# A nanobody interface on a Post-SET domain-containing protein

## The target and its site

The target is a Post-SET domain-containing protein from Actinomycetota, and the chain used here may be a single domain of it. The site spans a helix, the loop that follows it and the neighbouring strands.

Target sequence: MGTREERIGKNEALFREVNERIREITTYDEDAEFLCECGDATCTEAIHMTLGEYEGLRADPTHFAVIAGHELPDVEQVILQNDRFAVVEKGIGDATKVALETDPRS

The binder is a nanobody (VHH) of 117 residues, numbered sequentially along the chain rather than by an antibody scheme.

Starting design: QVQLAESGGGLVQPGGSLRLSCSASGGIDIFAIMGWYRQAPGKQRELVASIMIKFSPLTNYADSVKGRFTISRDNVEKRVYLEMNNLKPEDTAVYYCNARRRGEEYWGQGTQVTVSS

A model of the two together, with the target as the first chain:
């Protein structure tokens, strides 16, 4: 396995891929329970999001949604947070590279 | 090269209001998130408010400004606004517009807000 940052990025990207599948099967005017996209591969938390919120999240491949407290401050920054979730931005090399390279919307 | 331009700062008495505006050369639609940060003398720059630009207008506020400040966007005028109400001396700072796209950050030059009697 690569660096810690690379492993974190791969875990987050896998959760994002599952959430893309959830998005595909959700109708335009519904909400869904999406997976927390944190770097802990064993995380089972869900985030309630509207489709508009989810599409806004996916507009930047370096952004991930996590349950509050699941962020990793040494490799990412919280850039938006509400009472349901936080949006983090990858700010460190290998994790950012993985996030960009695995962008499901590219 | 993207450039952010702030306006609307100034001097105001406690309890007063100001509206800050931010525009981006080429429009705001290329960004995922925009927001406002502030920096008082001798302090670190801190987040004031942020907003998702595309799709749902998710917003976030620092605890110190909740209920007093409102961030909004106008996709027709291509601007992000910060409405600041019930201003306090503690809100005195330089306010910076911030925008984020694909892991890159963009900053305006800042606009001074001074709350003093």
């Amino acid at each position: 396995m690569g660096t810690r940052e690379e492993r974190i990025g791969k875990n987050e990207a896998l959760f994002r891929e599952v959430n893309e599948r959830i998005r595909e099967i959700t109708t335009y005017d519904e909400d869904a329970e999406f997976l927390c996209e944190c770097g802990d591969a064993t995380c089972t938390e869900a985030i309630h999001m509207t489709l508009g919120e989810y599409e806004g999240l996916r507009a930047d491949p370096t952004h991930f949604a996590v349950i509050a407290g699941h962020e990793l401050p040494d490799v990412e920054q919280v850039i938006l947070q509400n009472d349901r979730f936080a949006v983090v931005e990858k700010g460190i090399g290998d994790a950012t590279k993985v996030a960009l390279e695995t962008d499901p919307r590219s | 090269q993207v450039q952010l331009a702030e306006s609307g700062g100034g001097l105001v008495q406690p309890g007063g209001s100001l509206r800050l505006s931010c525009s981006a050369s080429g429009g705001i639609d290329i960004f995922a998130i925009m927001g406002w940060y502030r920096q008082a003398p001798g302090k670190q720059r801190e987040l004031v408010a942020s907003i998702m630009i595309k799709f749902s207008p998710l917003t976030n506020y620092a605890d110190s400004v909740k209920g007093r400040f409102t961030i909004s966007r106008d996709n027709v005028e291509k601007r992000v606004y910060l409405e600041m109400n019930n201003l306090k001396p503690e809100d005195t700072a330089v306010y910076y517009c911030n925008a984020r796209r694909r892991g890159e950050e963009y900053w305006g030059q800042g606009t001074q807000v001074t709350v003093s009697s």

The target's helix runs through Gly52, Glu53, Glu55, Gly56 and Ala59, and the loop through Asp60, Pro61 and Thr62. Its strands present His63, Ile79, Leu80, Gln81, Val87 and Glu89, with Asn82 and Phe85 in an adjoining loop. All structures and binding effects described here are computed estimates that await experimental confirmation.

Each round modifies the reference, the best design so far, which is initially the starting design. Substituted residues always belong to the binder, and their contact partners to the target.

## Leu58 and the CDR3 arginines

Round 1 combines Leu58 to Tyr with Arg102 to Asn. Leu58, in CDR2, rests against the target's Glu53, Leu80 and Phe85, while Arg102, in CDR3, touches Pro61 and makes a backbone hydrogen bond to Asp60. Predicted binding after these substitutions is far worse than that of the reference. No reliable complex emerges. A rigid ring may fit poorly at 58, or the lost positive charge may matter on this acidic surface.

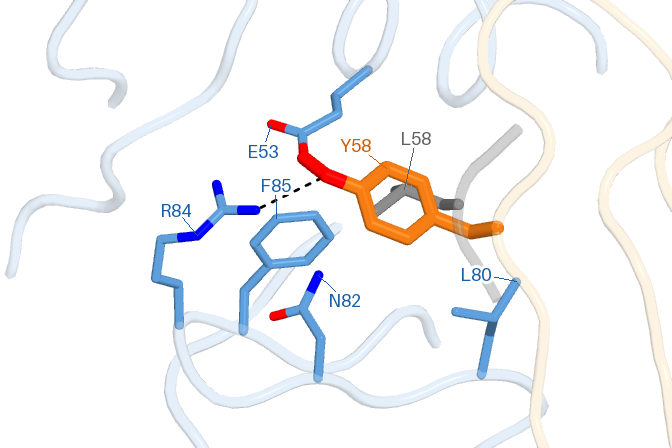
Leu58 to Tyr near the target's Glu53, Leu80 and Phe85, with the old side chain gray, the new one orange and target residues blue. These views use one predicted model apiece and draw its polar contacts as dashes; the text follows the consensus of the predictions, so the two can differ.

Round 2 pairs Arg100 to His with Arg102 to Phe. Arg100 lies against the target's Ile79 and forms a salt bridge with Glu89, and Arg102 meets Asp60 and Pro61. The binder bearing both is predicted to hold the target far less well than the reference. His100 keeps the same neighbours but offers Glu89 only a hydrogen bond, and Phe102 preserves the backbone bond to Asp60. With the contacts largely intact, the loss of positive charge is a plausible cause.

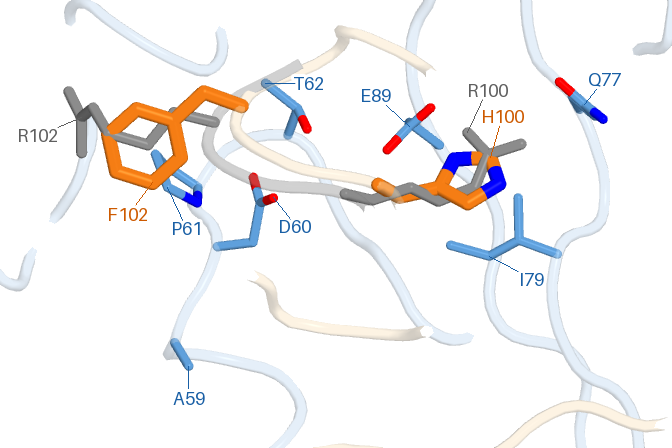
Arg100 to His and Arg102 to Phe beside the target's Asp60, Pro61, Ile79 and Glu89.

## CDR1 against the strands

Round 3 changes Ile33 to Thr, at a CDR1 position touching the target's His63, Ile79 and Leu80. Should this substitution be made, recognition is expected to deteriorate. Thr33 reaches only Leu80. The binder's Met52 also shifts from Leu57 to Leu80, and its Gly103 loses a backbone hydrogen bond to Thr62. A hydroxyl group probably suits this largely nonpolar patch poorly.

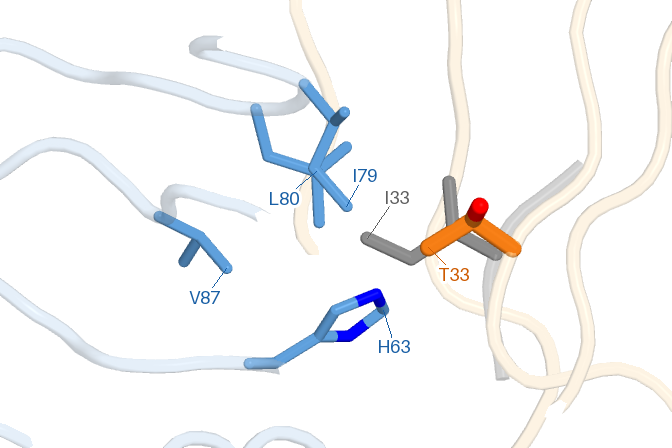
Ile33 to Thr facing the target's His63, Ile79, Leu80 and Val87.

Round 4 tries Ile33 to Gln against the same His63, Ile79 and Leu80. The prediction is that this greatly weakens binding. The binder can no longer be placed with confidence, perhaps because a long side chain ending in an amide is hard to bury among hydrophobic residues.

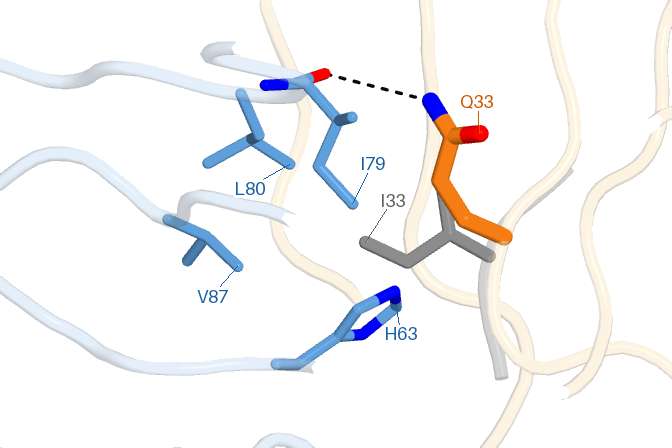
Ile33 to Gln amid the target's His63, Ile79, Leu80 and Val87.

## CDR2 and CDR3 on either side of the site

Round 5 joins Ser56 to Asp with Leu58 to Trp. Ser56 sits against the target's Gly52 and Glu53, and Leu58 against Glu53, Leu80 and Phe85. Modelled binding is far worse than that of the reference, and the orientation is uncertain. Aspartate may be repelled by Glu53, and tryptophan adds considerable bulk, but their effects cannot be separated here.

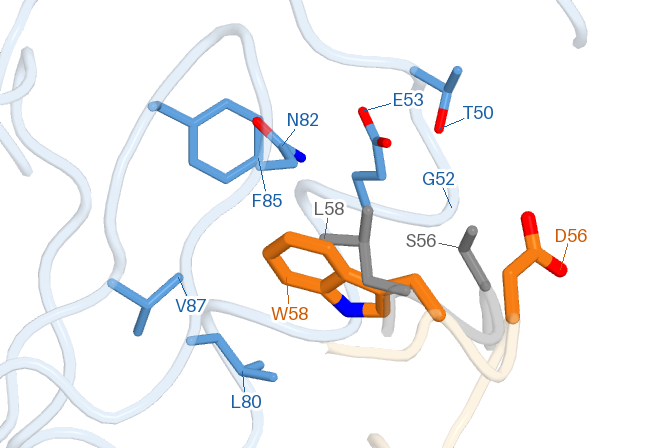
Ser56 to Asp and Leu58 to Trp near the target's Gly52, Glu53, Leu80 and Phe85.

Round 6 substitutes Gly103 to Ala, where the CDR3 backbone hydrogen-bonds to the target's Thr62. This binder is predicted to hold the target about as well as the reference, which is retained. Ala103 rests against Thr62 without the hydrogen bond, suggesting that the bond is dispensable or that the new contact offsets it.

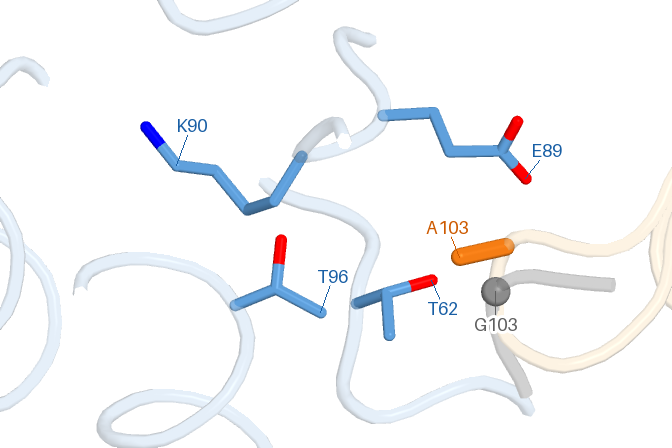
Gly103 to Ala beside the target's Thr62, Glu89, Lys90 and Thr96.

Round 7 makes Thr59 to His and Arg100 to Lys. Thr59 only grazes the target's Gln81, whereas Arg100 touches Ile79 and pairs with Glu89. With both substitutions, recognition is expected to deteriorate sharply, and no dependable structure results. Lysine conserves the charge, so the reach and shape of arginine may matter, unless His59 is responsible.

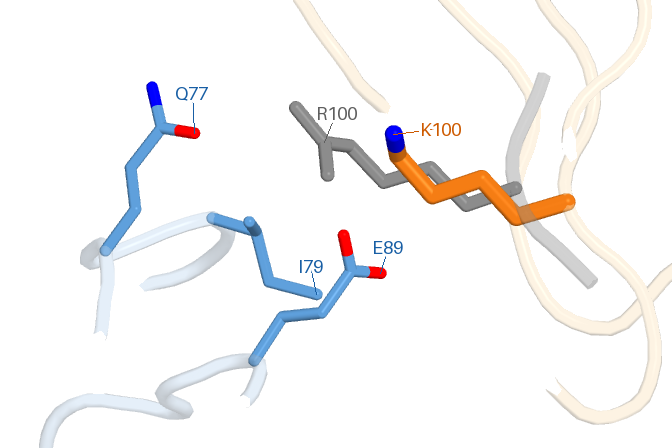
Arg100 to Lys near the target's Gln77, Ile79 and Glu89.

Round 8 couples Ser56 to Asn with Gly103 to Gln, enlarging the residue against the target's Gly52 and Glu53 and the one bonded to Thr62. The calculation suggests that the pair greatly weakens binding. It yields no trustworthy placement. Either position may lack room for an amide side chain.

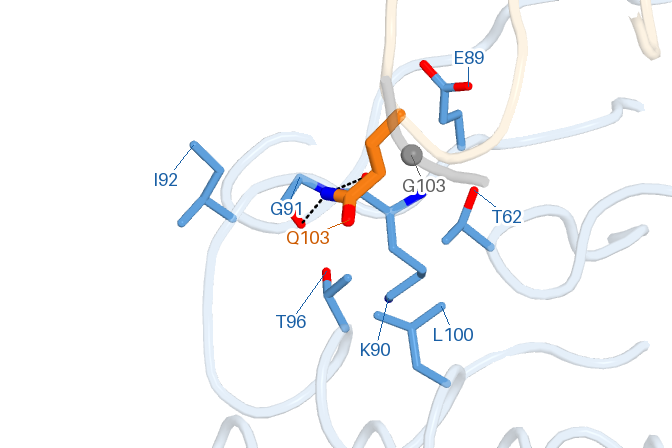
Gly103 to Gln near the target's Thr62, Glu89, Thr96 and Leu100.

## The strand surface and the adjacent helix

Round 9 combines Ile33 to Val with Leu58 to Trp. Both original residues touch the target's Leu80, with Ile33 also meeting His63 and Ile79, and Leu58 meeting Glu53 and Phe85. Predicted binding is worse than that of the reference. Val33 touches only Ile79, while Trp58 spreads over Leu80, Asn82, Phe85 and Val87. Elsewhere the binder's Met52, Ser56 and Asn60 lose contact with Leu57, Glu53 and Gln81, respectively. The large ring may be displacing its neighbours, although valine could contribute.

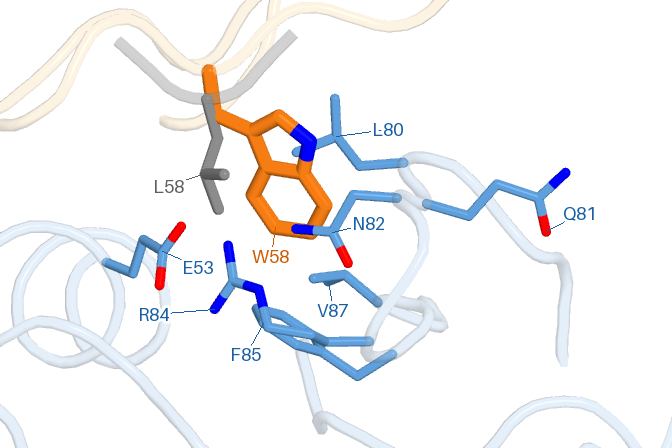
Leu58 to Trp against the target's Leu80, Asn82, Phe85 and Val87.

Round 10 changes Phe55 to Gln, where CDR2 covers Gly52, Glu55 and Gly56 of the target's helix. The resulting binder is predicted to attach less well than the reference. Gln55 keeps Glu55 and Gly56 but leaves Gly52, and the bond from the binder's Gly103 to Thr62 disappears. The glycines expose a flat stretch of helix that an aromatic ring probably covers better.

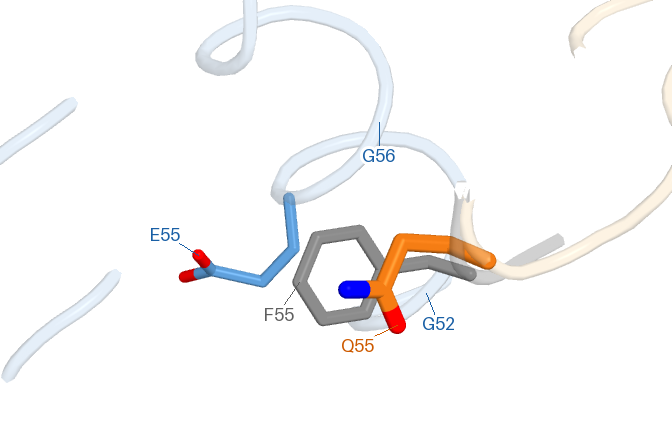
Phe55 to Gln over the target's Gly52, Glu55 and Gly56.

Round 11 introduces Ala32 to Leu at a CDR1 position touching the target's Asp60. Should it be made, recognition is expected to deteriorate severely. The model gives no reliable arrangement, and the likely reason is too little space for leucine at the end of the helix.

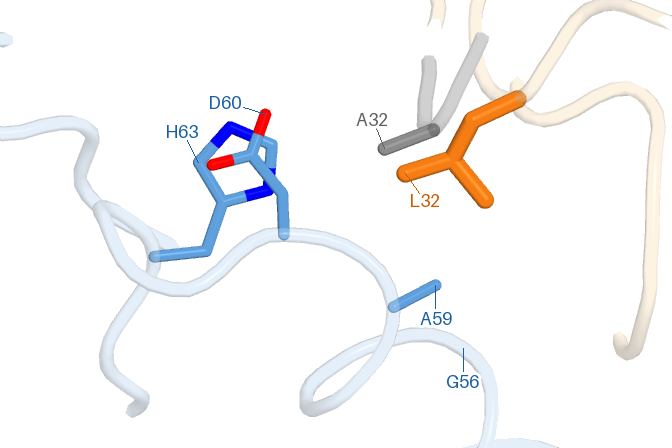
Ala32 to Leu near the target's Gly56, Ala59, Asp60 and His63.

Round 12 pairs Ser50 to Asp with Leu58 to Ala. Ser50 hydrogen-bonds to the backbone of the target's Ile79, and Leu58 contacts Glu53, Leu80 and Phe85. The estimate is that binding becomes much weaker, with no well-defined complex. A charged aspartate normally cannot donate a hydrogen bond, and alanine would leave hydrophobic surface uncovered, so either could be responsible.

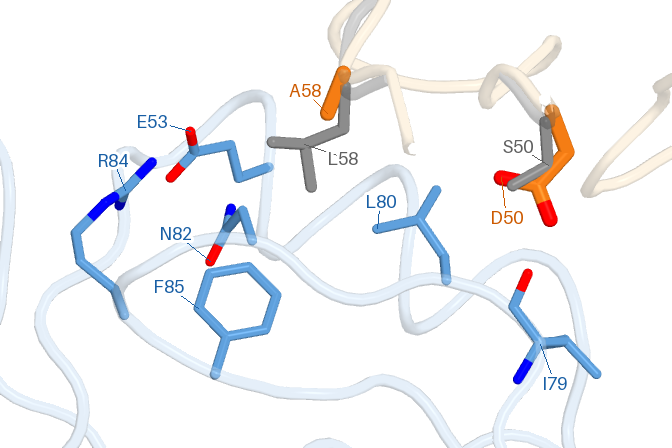
Ser50 to Asp and Leu58 to Ala, overlaid on the reference pose near the target's Ile79, Leu80 and Phe85.

Round 13 makes Arg100 to Leu and Gly103 to Glu, replacing the partner of the target's Ile79 and Glu89 and the residue bonded to Thr62. Computed binding is far worse than that of the reference, and the binder's position is unresolved. Removing the salt bridge while adding an acid plausibly sets CDR3 against the target's negative charge.

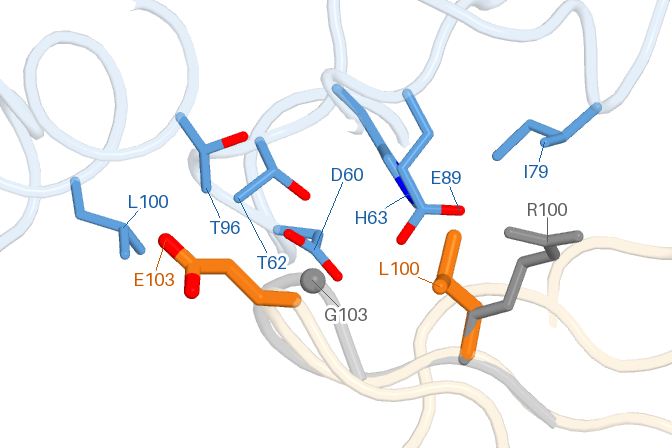
Arg100 to Leu and Gly103 to Glu, overlaid on the reference pose near the target's Thr62, Ile79 and Glu89.

## The region around the target's Leu80 and Asp60

Round 14 combines Met52 to Asn with Glu105 to Gln. Met52 lies against the target's Gly56 and Leu57, while Glu105, in CDR3, has no persistent partner. The binder bearing both is predicted to hold the target better than the reference, and it becomes the new reference.

Asn52 now touches Leu80, and Gln105 remains free. The binder's Thr59 gains a backbone-to-backbone hydrogen bond with Gln81, and its framework Asn60 gains contact with Ile79 and a hydrogen bond to Gln81. In exchange, the binder's Phe55 leaves Gly52, Arg100 leaves Ile79, and Gly103 loses its bond to Thr62. The shorter residue at 52 may let CDR2 settle against the strand, though removing a negative charge could also help.

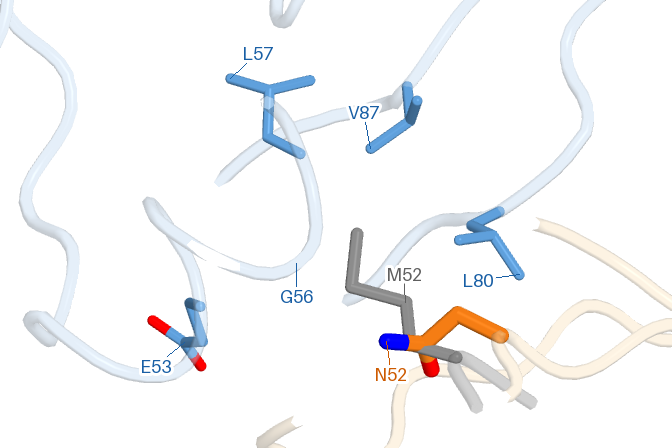
Met52 to Asn among the target's Gly56, Leu57 and Leu80.

Round 15 tests Leu58 to His with Arg102 to Asn. In the new reference, Leu58 touches the target's Glu53, Leu80, Asn82 and Phe85. Arg102 keeps its backbone bond to Asp60, contacts Pro61 and Leu100, and forms a salt bridge with Asp103. With these substitutions, recognition is expected to deteriorate sharply, and no credible complex forms. As in round 1, a polar ring at 58 accompanies the loss of arginine, leaving the cause ambiguous.

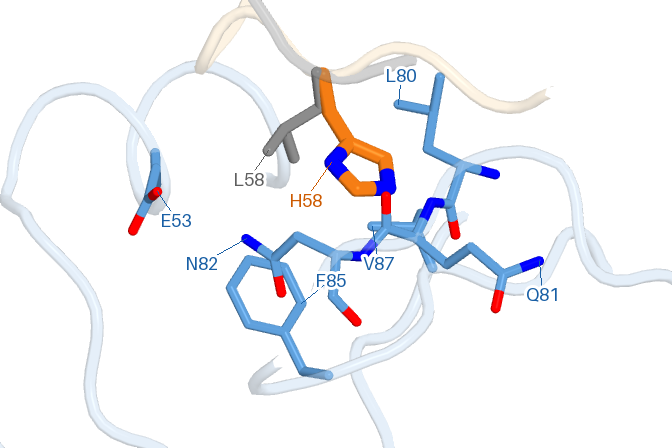
Leu58 to His, overlaid on the reference pose near the target's Glu53, Leu80, Asn82 and Phe85.

Round 16 changes Ala32 to Ser, again beside the target's Asp60. The prediction is that binding stays essentially unchanged, so alanine is kept. Ser32 retains the contact and adds a hydrogen bond to Asp60, which may merely replace bonds to water. Together with the leucine result, this suggests that small size matters most here.

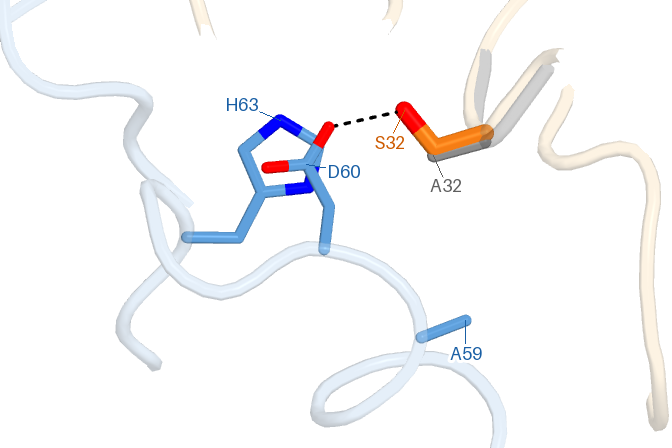
Ala32 to Ser beside the target's Ala59, Asp60 and His63.

Round 17 makes Leu58 to Met alone, at the position touching the target's Glu53, Leu80, Asn82 and Phe85. Predicted binding is better than that of the reference, and Met58 is carried forward. It gives up Glu53, keeps the other partners and adds Gln81 and Val87. A flexible, unbranched hydrophobic chain can probably follow this surface more closely than leucine, without the rigid bulk of a ring.

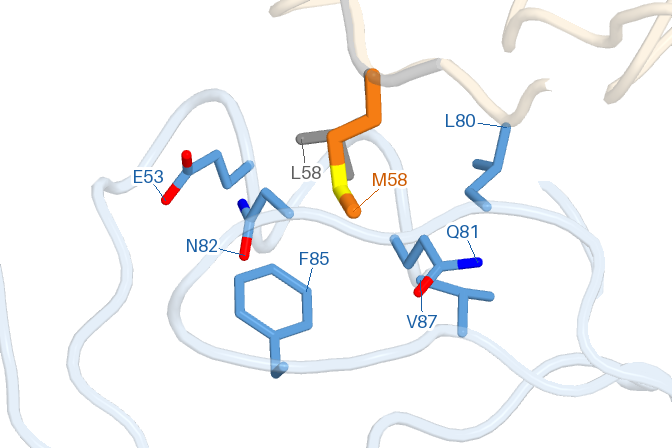
Leu58 to Met against the target's Leu80, Gln81, Asn82, Phe85 and Val87.

Round 18 joins Ile33 to Val with Ser50 to Asn. Ile33 touches the target's His63, Ile79 and Leu80, and Ser50 bonds to the Ile79 backbone. This binder is predicted to hold the target better than the reference, and both substitutions are kept. Val33 touches only Leu80, Asn50 maintains the backbone bond, and the binder's Ala32 gains contact with Ala59. These contacts do not clearly explain the gain. Valine, unlike threonine, stays nonpolar and may leave room for the larger asparagine, but neither substitution is tested alone.

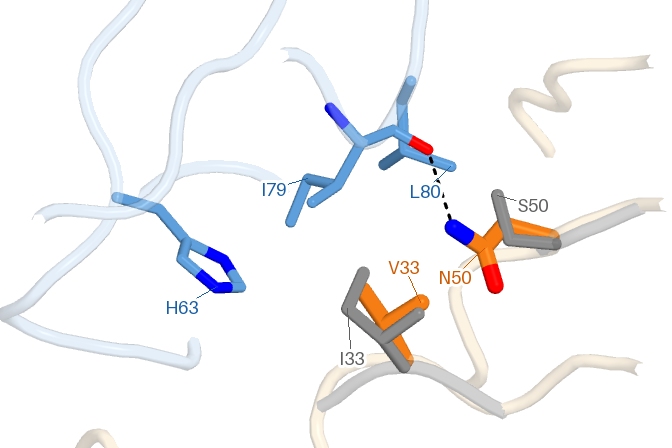
Ile33 to Val and Ser50 to Asn beside the target's His63, Ile79 and Leu80.

## The complete interface

The best design is that of round 18, carrying Ile33 to Val, Ser50 to Asn, Met52 to Asn, Leu58 to Met and Glu105 to Gln. Its interface is modelled with confidence, and its predicted binding is far better than that of the starting design.

Final design: QVQLAESGGGLVQPGGSLRLSCSASGGIDIFAVMGWYRQAPGKQRELVANINIKFSPMTNYADSVKGRFTISRDNVEKRVYLEMNNLKPEDTAVYYCNARRRGEQYWGQGTQVTVSS

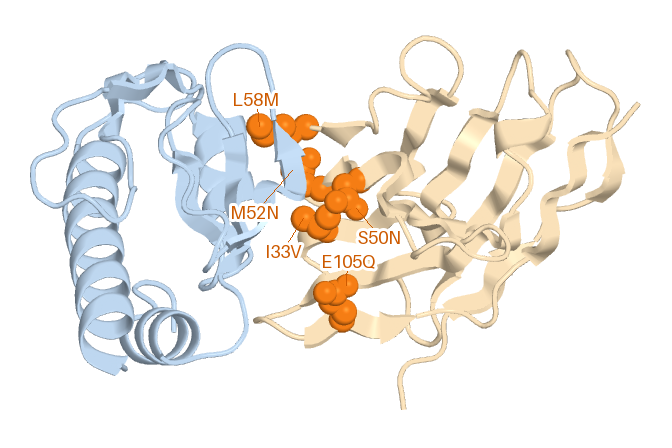
The whole final complex, with the target pale blue, the binder pale orange and side chains that differ from the start as orange spheres.

The predictions favor a binder centred on the target's Ile79 to Gln81 strand. They favor a compact nonpolar residue at binder position 33 against Leu80, and a flexible hydrophobic one, methionine, at 58 across Leu80, Phe85 and Val87. Neutral hydrogen bonding secures the strand through the binder's Asn50, Asn60 and Thr59 backbone, with the short Asn52 alongside.

Along the target's helix, they favor an aromatic ring at binder position 55 over Gly52 and Gly56, and small residues at 32 and 56. In CDR3 they favor arginines at 100 and 102, paired with the target's Glu89 and Asp103, and glycine or alanine at 103.

The substitutions most clearly disfavored are polar residues at binder position 33, glutamine at 55 and a bulky residue at 32. The predictions also argue against rings or alanine at 58, new acids at 50, 56 or 103, and replacing either arginine, although that evidence comes only from paired substitutions.